The target is Cystatin-B from Percomorphaceae: MAPKMLPVSFTDPRKPDEEIRNICVQMKPEAEKKTGKDYKVFHALEYRSQVVEGVNYLIKVDIGEKDHCLHLLVYQDLSGKNTLTGVKEAKMDDPLEPFNVNTA

The starting binder is a nanobody (both chains are numbered sequentially): EVQLVESGGGLVQPGGSLRLSCAASGGTFKYYYAGWFRQAPGKEREFVAAILTDDGSTAYADSVKGRFTISADNSKNTAYLQMNSLKPEDTAVYYCAKQARNAGADWGQGTLVTVSS

Computed backbone of the complex, before any changes:
Amino acid sequence: MAPKMLPVSFTDPRKPDEEIRNICVQMKPEAEKKTGKDYKVFHALEYRSQVVEGVNYLIKVDIGEKDHCLHLLVYQDLSGKNTLTGVKEAKMDDPLEPFNVNTA
Amino acid sequence: EVQLVESGGGLVQPGGSLRLSCAASGGTFKYYYAGWFRQAPGKEREFVAAILTDDGSTAYADSVKGRFTISADNSKNTAYLQMNSLKPEDTAVYYCAKQARNAGADWGQGTLVTVSS
Repeated sequence: MAPKMLPVSFTDPRKPDEEIRNICVQMKPEAEKKTGKDYKVFHALEYRSQVVEGVNYLIKVDIGEKDHCLHLLVYQDLSGKNTLTGVKEAKMDDPLEPFNVNTA
Repeated sequence: EVQLVESGGGLVQPGGSLRLSCAASGGTFKYYYAGWFRQAPGKEREFVAAILTDDGSTAYADSVKGRFTISADNSKNTAYLQMNSLKPEDTAVYYCAKQARNAGADWGQGTLVTVSS
């Protein structure tokens, strides 16, 4: 396992830049639909990237709760379109890891 | 208008090597993504390799993993594809794509690679 390359993994977590914060803001309405909640606070805290044919982003989002946050999966295709592919309710100290998308 | 120019294609024998280059000109974009795609006659375009230029992470199609290496030189705004151990099935027109974050990708016109005895 160690000498053999795993399937393409996400990068180490990084602090968001303005473009990641913009993706986070853009995804807020769809995240609210998927969780059934309205968020007063919705700020990217960190992100990881995975290069595929386009780029998958895994974003940790502050929702204004001390112990809880959201993890978002967002796919940006080669046309520049961002699609929210998954949302996970998580604890603030949960590692930012890829997850299987639950059905609505 | 930005133009992407591929170079480095040609005719090579099986087992040989080529290095493709993709340079951007005619604009000042910061590209976060560079990728190589290829299309053989009668087939659909397929993904070959991509790199995120800000953190250096890469991905490869299974058919080229271990033989091809993508890299980028941010100071020259250029992406490279080093192709080693070439096989006849690598014969295709190779296209470069570069993408700024939250924008559509720009594409080159392609460079032909032929691997034949």

All structures here are computed, so read every effect on binding as a prediction, not a measurement.

The binder's R101, in CDR3, forms salt bridges with the target's D17 and E19, rests against E19 and hydrogen bonds to Y57. Does the R101->I mutant gain or lose affinity relative to the starting design? It is predicted to lose a great deal, and no reliable bound structure emerges. Isoleucine offers neither charge nor a side-chain hydrogen bond, which this version of the binder seems to need here. The starting sequence remains the working design.

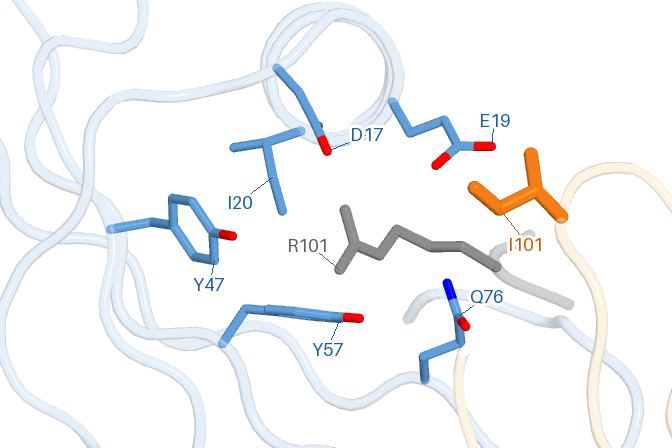
R101->I is overlaid on the earlier pose near D17, E19 and Y57, with the old side chain gray, the new one orange and the target's residues blue. Each close-up shows one of several predicted models, with close polar atoms joined by dashes; some don't hold up in repeat predictions, and the text doesn't count them.

Does R101->Y, replacing the same partner of the target's D17, E19 and Y57, strengthen binding? No, predicted binding is far weaker, with no dependable pose. Tyrosine can hydrogen bond but cannot form salt bridges, so a large polar side chain is apparently not enough in this background. R101 stays.

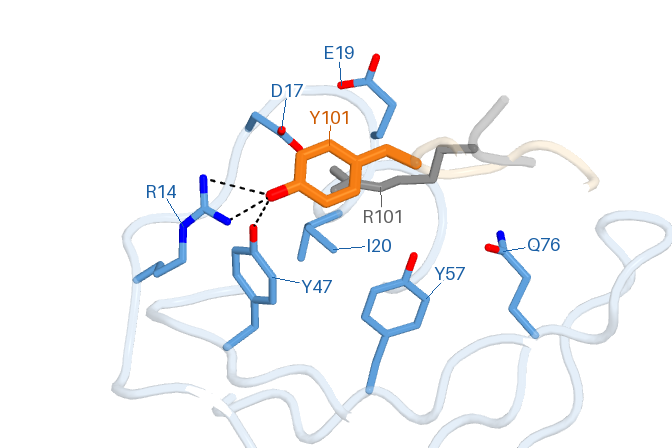
R101->Y is shown near the target's D17, E19 and Y57.

In CDR2, the binder's D54 forms a salt bridge with the target's R14. What is the verdict on D54->L? It is strongly detrimental in the prediction, and the complex becomes uncertain. Leucine probably costs the charge pairing and leaves a greasy group beside a charged one. D54 is kept.

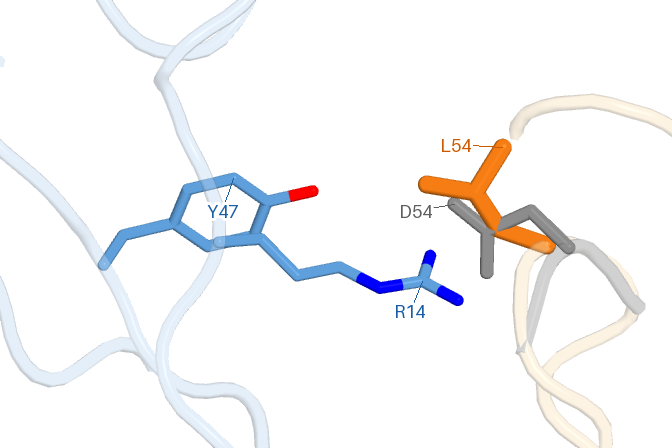
D54->L is overlaid on the earlier pose beside the target's R14 and Y47.

The binder's L52, also in CDR2, lies against the target's V51. Does L52->D make the binder stick better? No, modelled binding is much worse, and the binder has no convincing placement. Aspartate is shorter and charged, and burying it against valine would mean shedding water with nothing to compensate. The mutation is dropped.

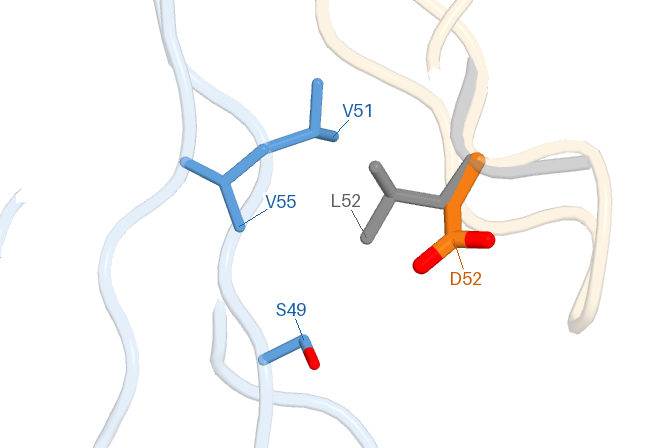
L52->D is overlaid on the earlier pose near the target's S49, V51 and V55.

L52->I changes that same contact with the target's V51. Is affinity gained or lost relative to the working design? Predicted affinity falls, though less than with aspartate, and the pose is again unreliable. Isoleucine is hydrophobic too but branches nearer the backbone, suggesting that shape matters here as well. L52 remains.

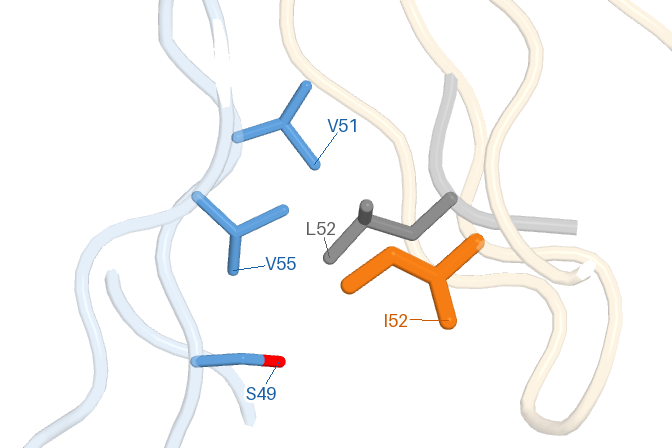
L52->I is shown with the target's S49, V51 and V55.

The binder's Q99, in CDR3, hydrogen bonds to the backbone of the target's D77 and L78 and leans on L78. Does Q99->K strengthen binding? Yes, binding is predicted to strengthen. K99 gives up those backbone bonds, hydrogen bonds to Q76 and lies along both Q76 and L78. The binder's R101 also settles against the target's Y57, and its N102 bonds to the E19 backbone. Lysine's long, flexible chain may seat the whole loop better. This mutant becomes the working design.

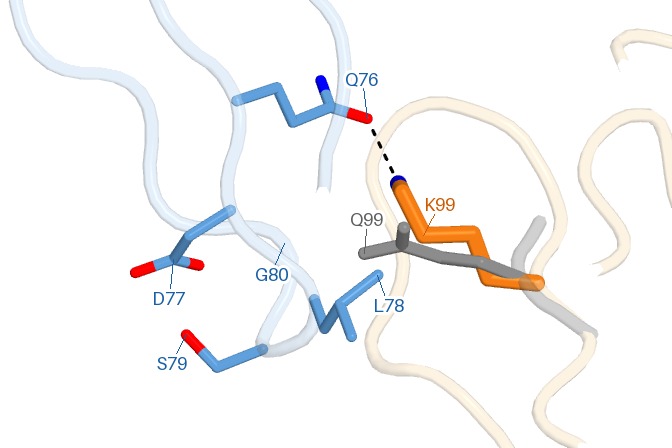
Q99->K is shown beside the target's Q76, D77 and L78.

The binder's T58, in CDR2, only grazes the target's V8 and V51, while G104, in CDR3, makes a backbone-to-backbone hydrogen bond with S79. What is the verdict on T58->Y with G104->I? The pair is predicted to be neutral. Y58 stays at the fringe, and I104 trades the hydrogen bond for packing against S79, perhaps an even exchange. Neither is carried forward.

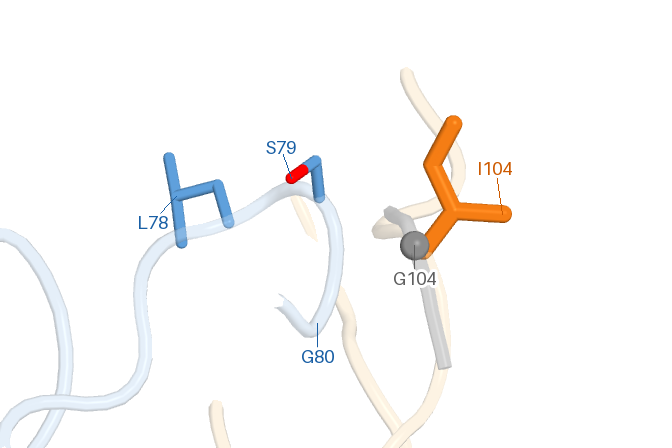
G104->I is shown near the target's L78, S79 and G80.

The binder's Y33, in CDR1, nestles against the target's V51, E53, G54 and L78 and hydrogen bonds to the E53 backbone. A50, in CDR2, hardly reaches V51 and V52. Do Y33->F and A50->K together improve binding? No, computed binding is far worse, with no trustworthy pose. Losing the tyrosine hydroxyl or pushing a long, charged chain toward the valines could be responsible, and this mutant cannot separate the two. Both are dropped.

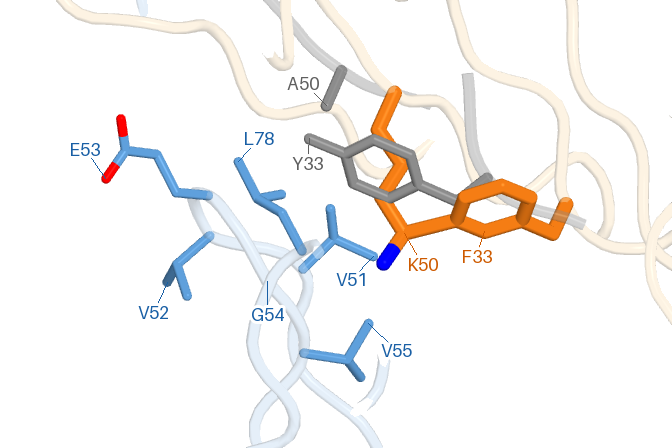
Y33->F and A50->K are shown near the target's V51, V52, E53 and L78.

In the working design, the binder's Y32, in CDR1, hydrogen bonds to the target's Y57, and A103, in CDR3, merely brushes L78, S79 and G80. Does affinity rise or fall with Y32->F and A103->V? The prediction shows essentially no change. F32 loses the hydrogen bond but rests on V55, while V103 remains peripheral. The bond to Y57 therefore looks dispensable, and the working design stands.

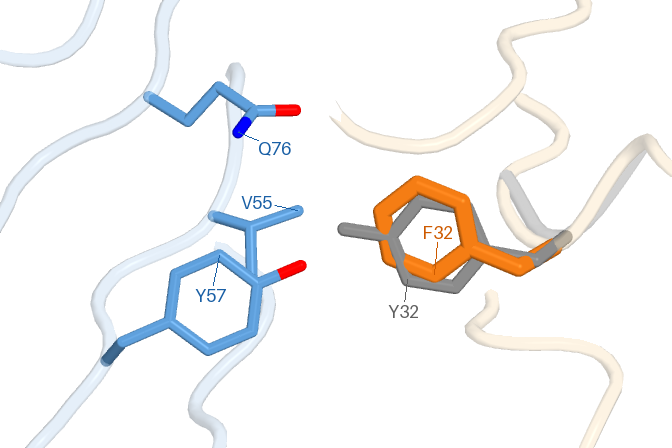
Y32->F is shown with the target's V55, Y57 and Q76.

Does Y33->L, at the binder's contact with the target's V51, E53, G54 and L78, strengthen binding? No, it is expected to weaken binding greatly, and no clear pose is found. Leucine lacks both the broad ring and the hydroxyl, so it probably can neither cover this patch nor bond to the E53 backbone. Y33 stays.

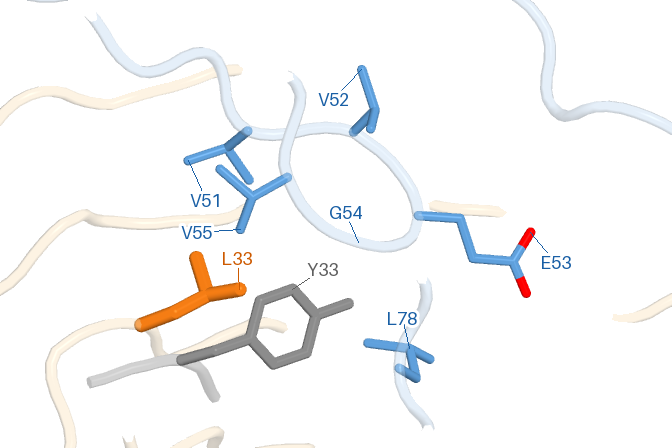
Y33->L is shown among the target's V51, E53, G54 and L78.

The binder's A59, in CDR2, sits against the target's V51. What is the verdict on A59->I? It is predicted to be highly detrimental, leaving the binding mode unresolved. A hydrophobic neighbour does not guarantee spare room, and isoleucine probably crowds a space that suits a methyl group. A59 is retained.

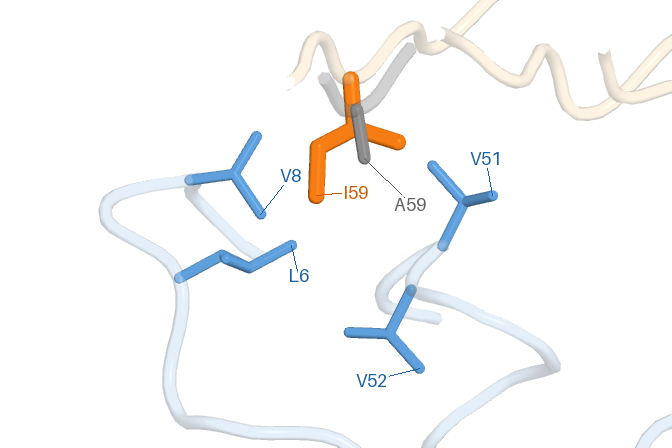
A59->I is shown near the target's V8, V51 and V52.

The binder's D55, in CDR2, began with a salt bridge to the target's R14, but in the working design it only skims T11 and R14. Does D55->Q make the binder stick better? Yes, predicted binding improves. Q55 hydrogen bonds to T11 and lies against T11 and R14, and the binder's L52 now also meets the target's S49. Glutamine's extra reach seems worth more than a charge that was little used. The working design takes on Q55.

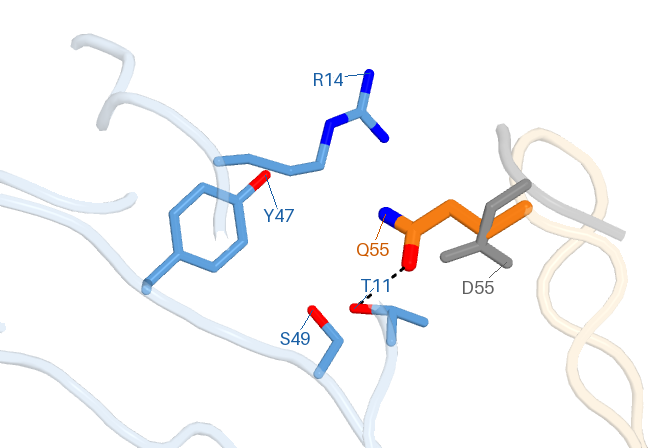
D55->Q is shown beside the target's T11 and R14.

The backbone of the binder's A105, in CDR3, hydrogen bonds to that of the target's L78. Does A105->M gain or lose affinity? It loses affinity in the model. M105 packs against L78, but the backbone bond disappears. The binder's K99 leaves the target's Q76 for a salt bridge with E19, R101 gains a hydrogen bond to the target's Y47, and Y33 loses its packing against E53. The larger side chain appears to shift the loop at a net cost, so A105 stays.

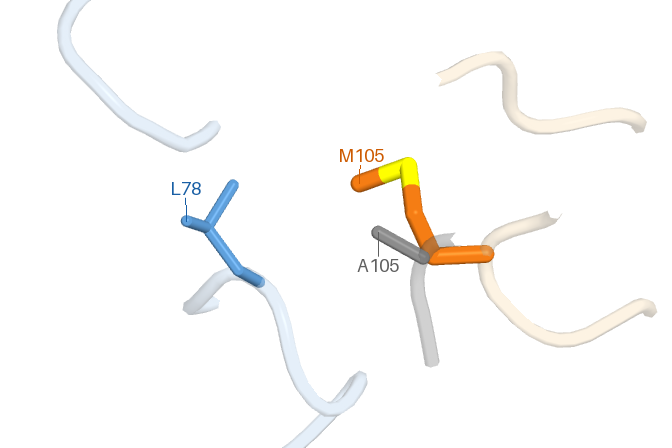
A105->M is shown next to the target's L78.

With K99 and Q55 in place, the binder's R101 forms salt bridges with the target's D17 and E19, touches E19, I20 and Y57, and hydrogen bonds to Y57. Does R101->I strengthen binding here? Yes, it is now predicted to do so. I101 keeps only the packing against E19, while the binder's N102 gains hydrogen bonds to the target's E19 and N82. The contacts do not fully explain the reversal, but K99 and Q55 may hold the binder well enough to make arginine unnecessary. I101 joins the working design.

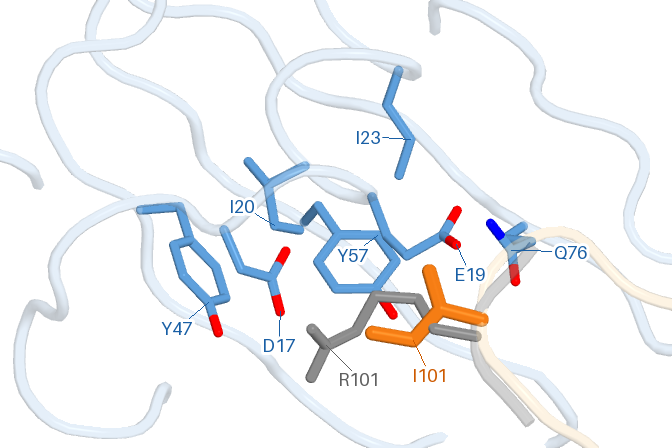
R101->I is shown near the target's E19, I20, I23 and Y57.

The binder's S57, in CDR2, makes only glancing contact with the target's V8, T11 and V51. What is the verdict on S57->T? It is neutral in the prediction. T57 is just as marginal, near T11 and V51, so the added methyl seems to find little to do. S57 is kept.

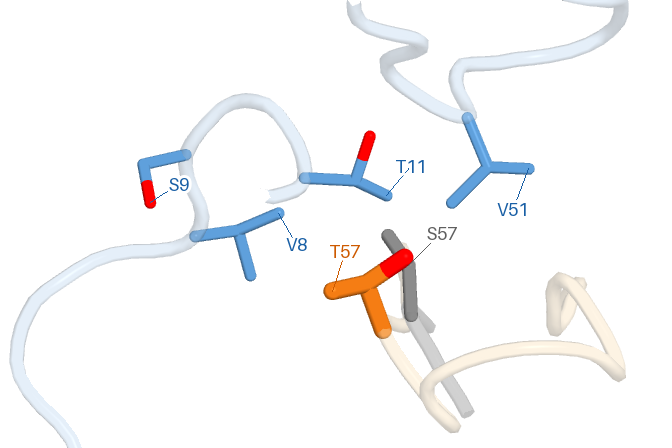
S57->T is shown with the target's V8, T11 and V51.

The binder's Y32 now has no stable contact with the target, and G104 still bonds to the target's S79 backbone. Do Y32->G and G104->A make the binder stick better? Yes, modelled binding improves. G32 makes no steady contact either, A104 exchanges the hydrogen bond for packing against S79, and the binder's I101 gains contact with the target's I20, I23 and Y57. Removing a ring may give CDR3 room, or alanine may steady the loop, but neither mutation is tested alone. Both are adopted.

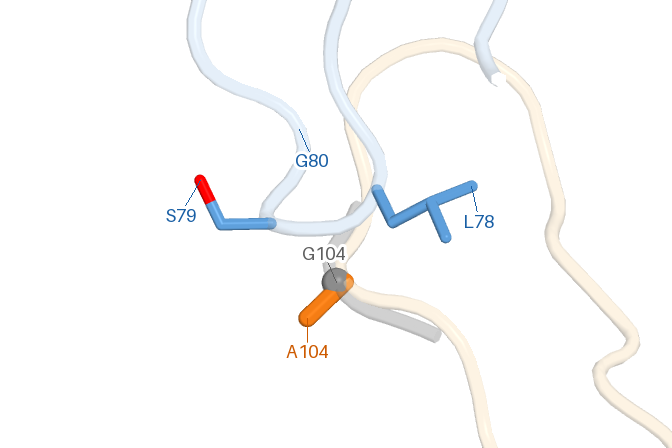
G104->A is shown beside the target's L78, S79 and G80.

The best design overall carries Y32->G, D55->Q, Q99->K, R101->I and G104->A. It is predicted to bind far better than the starting design, with a confidently modelled interface: EVQLVESGGGLVQPGGSLRLSCAASGGTFKYGYAGWFRQAPGKEREFVAAILTDQGSTAYADSVKGRFTISADNSKNTAYLQMNSLKPEDTAVYYCAKKAINAAADWGQGTLVTVSS

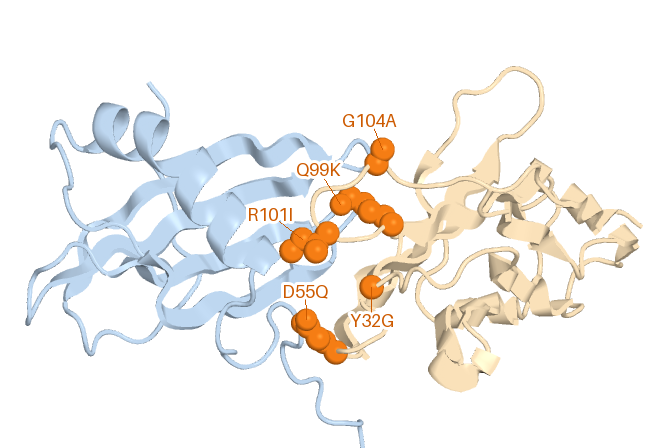
The whole final complex is shown with the target pale blue, the binder pale orange and the side chains that differ from the start as orange spheres.

Against this target, the predictions favor a close fit around its V51 to V55 stretch and L78. The binder covers these with tyrosine at 33, leucine at 52 and a small alanine at 59, supported by the untested framework aromatics F37, F47 and W107. Near the target's T11 and R14, they favor aspartate at binder position 54 and glutamine at 55.

In CDR3, they favor lysine at 99 against the target's Q76 and L78, polar N102 bonding to E19, Q76 and N82, and alanine at 104 and 105 beside S79 and L78. Isoleucine at 101 suits the target's E19, I20, I23 and Y57, but is favored only with K99 and Q55 present. They argue against extra bulk at binder positions 59 and 105, charge or altered branching at 52, leucine at 33 or 54, and removing R101 from the otherwise unchanged starting design.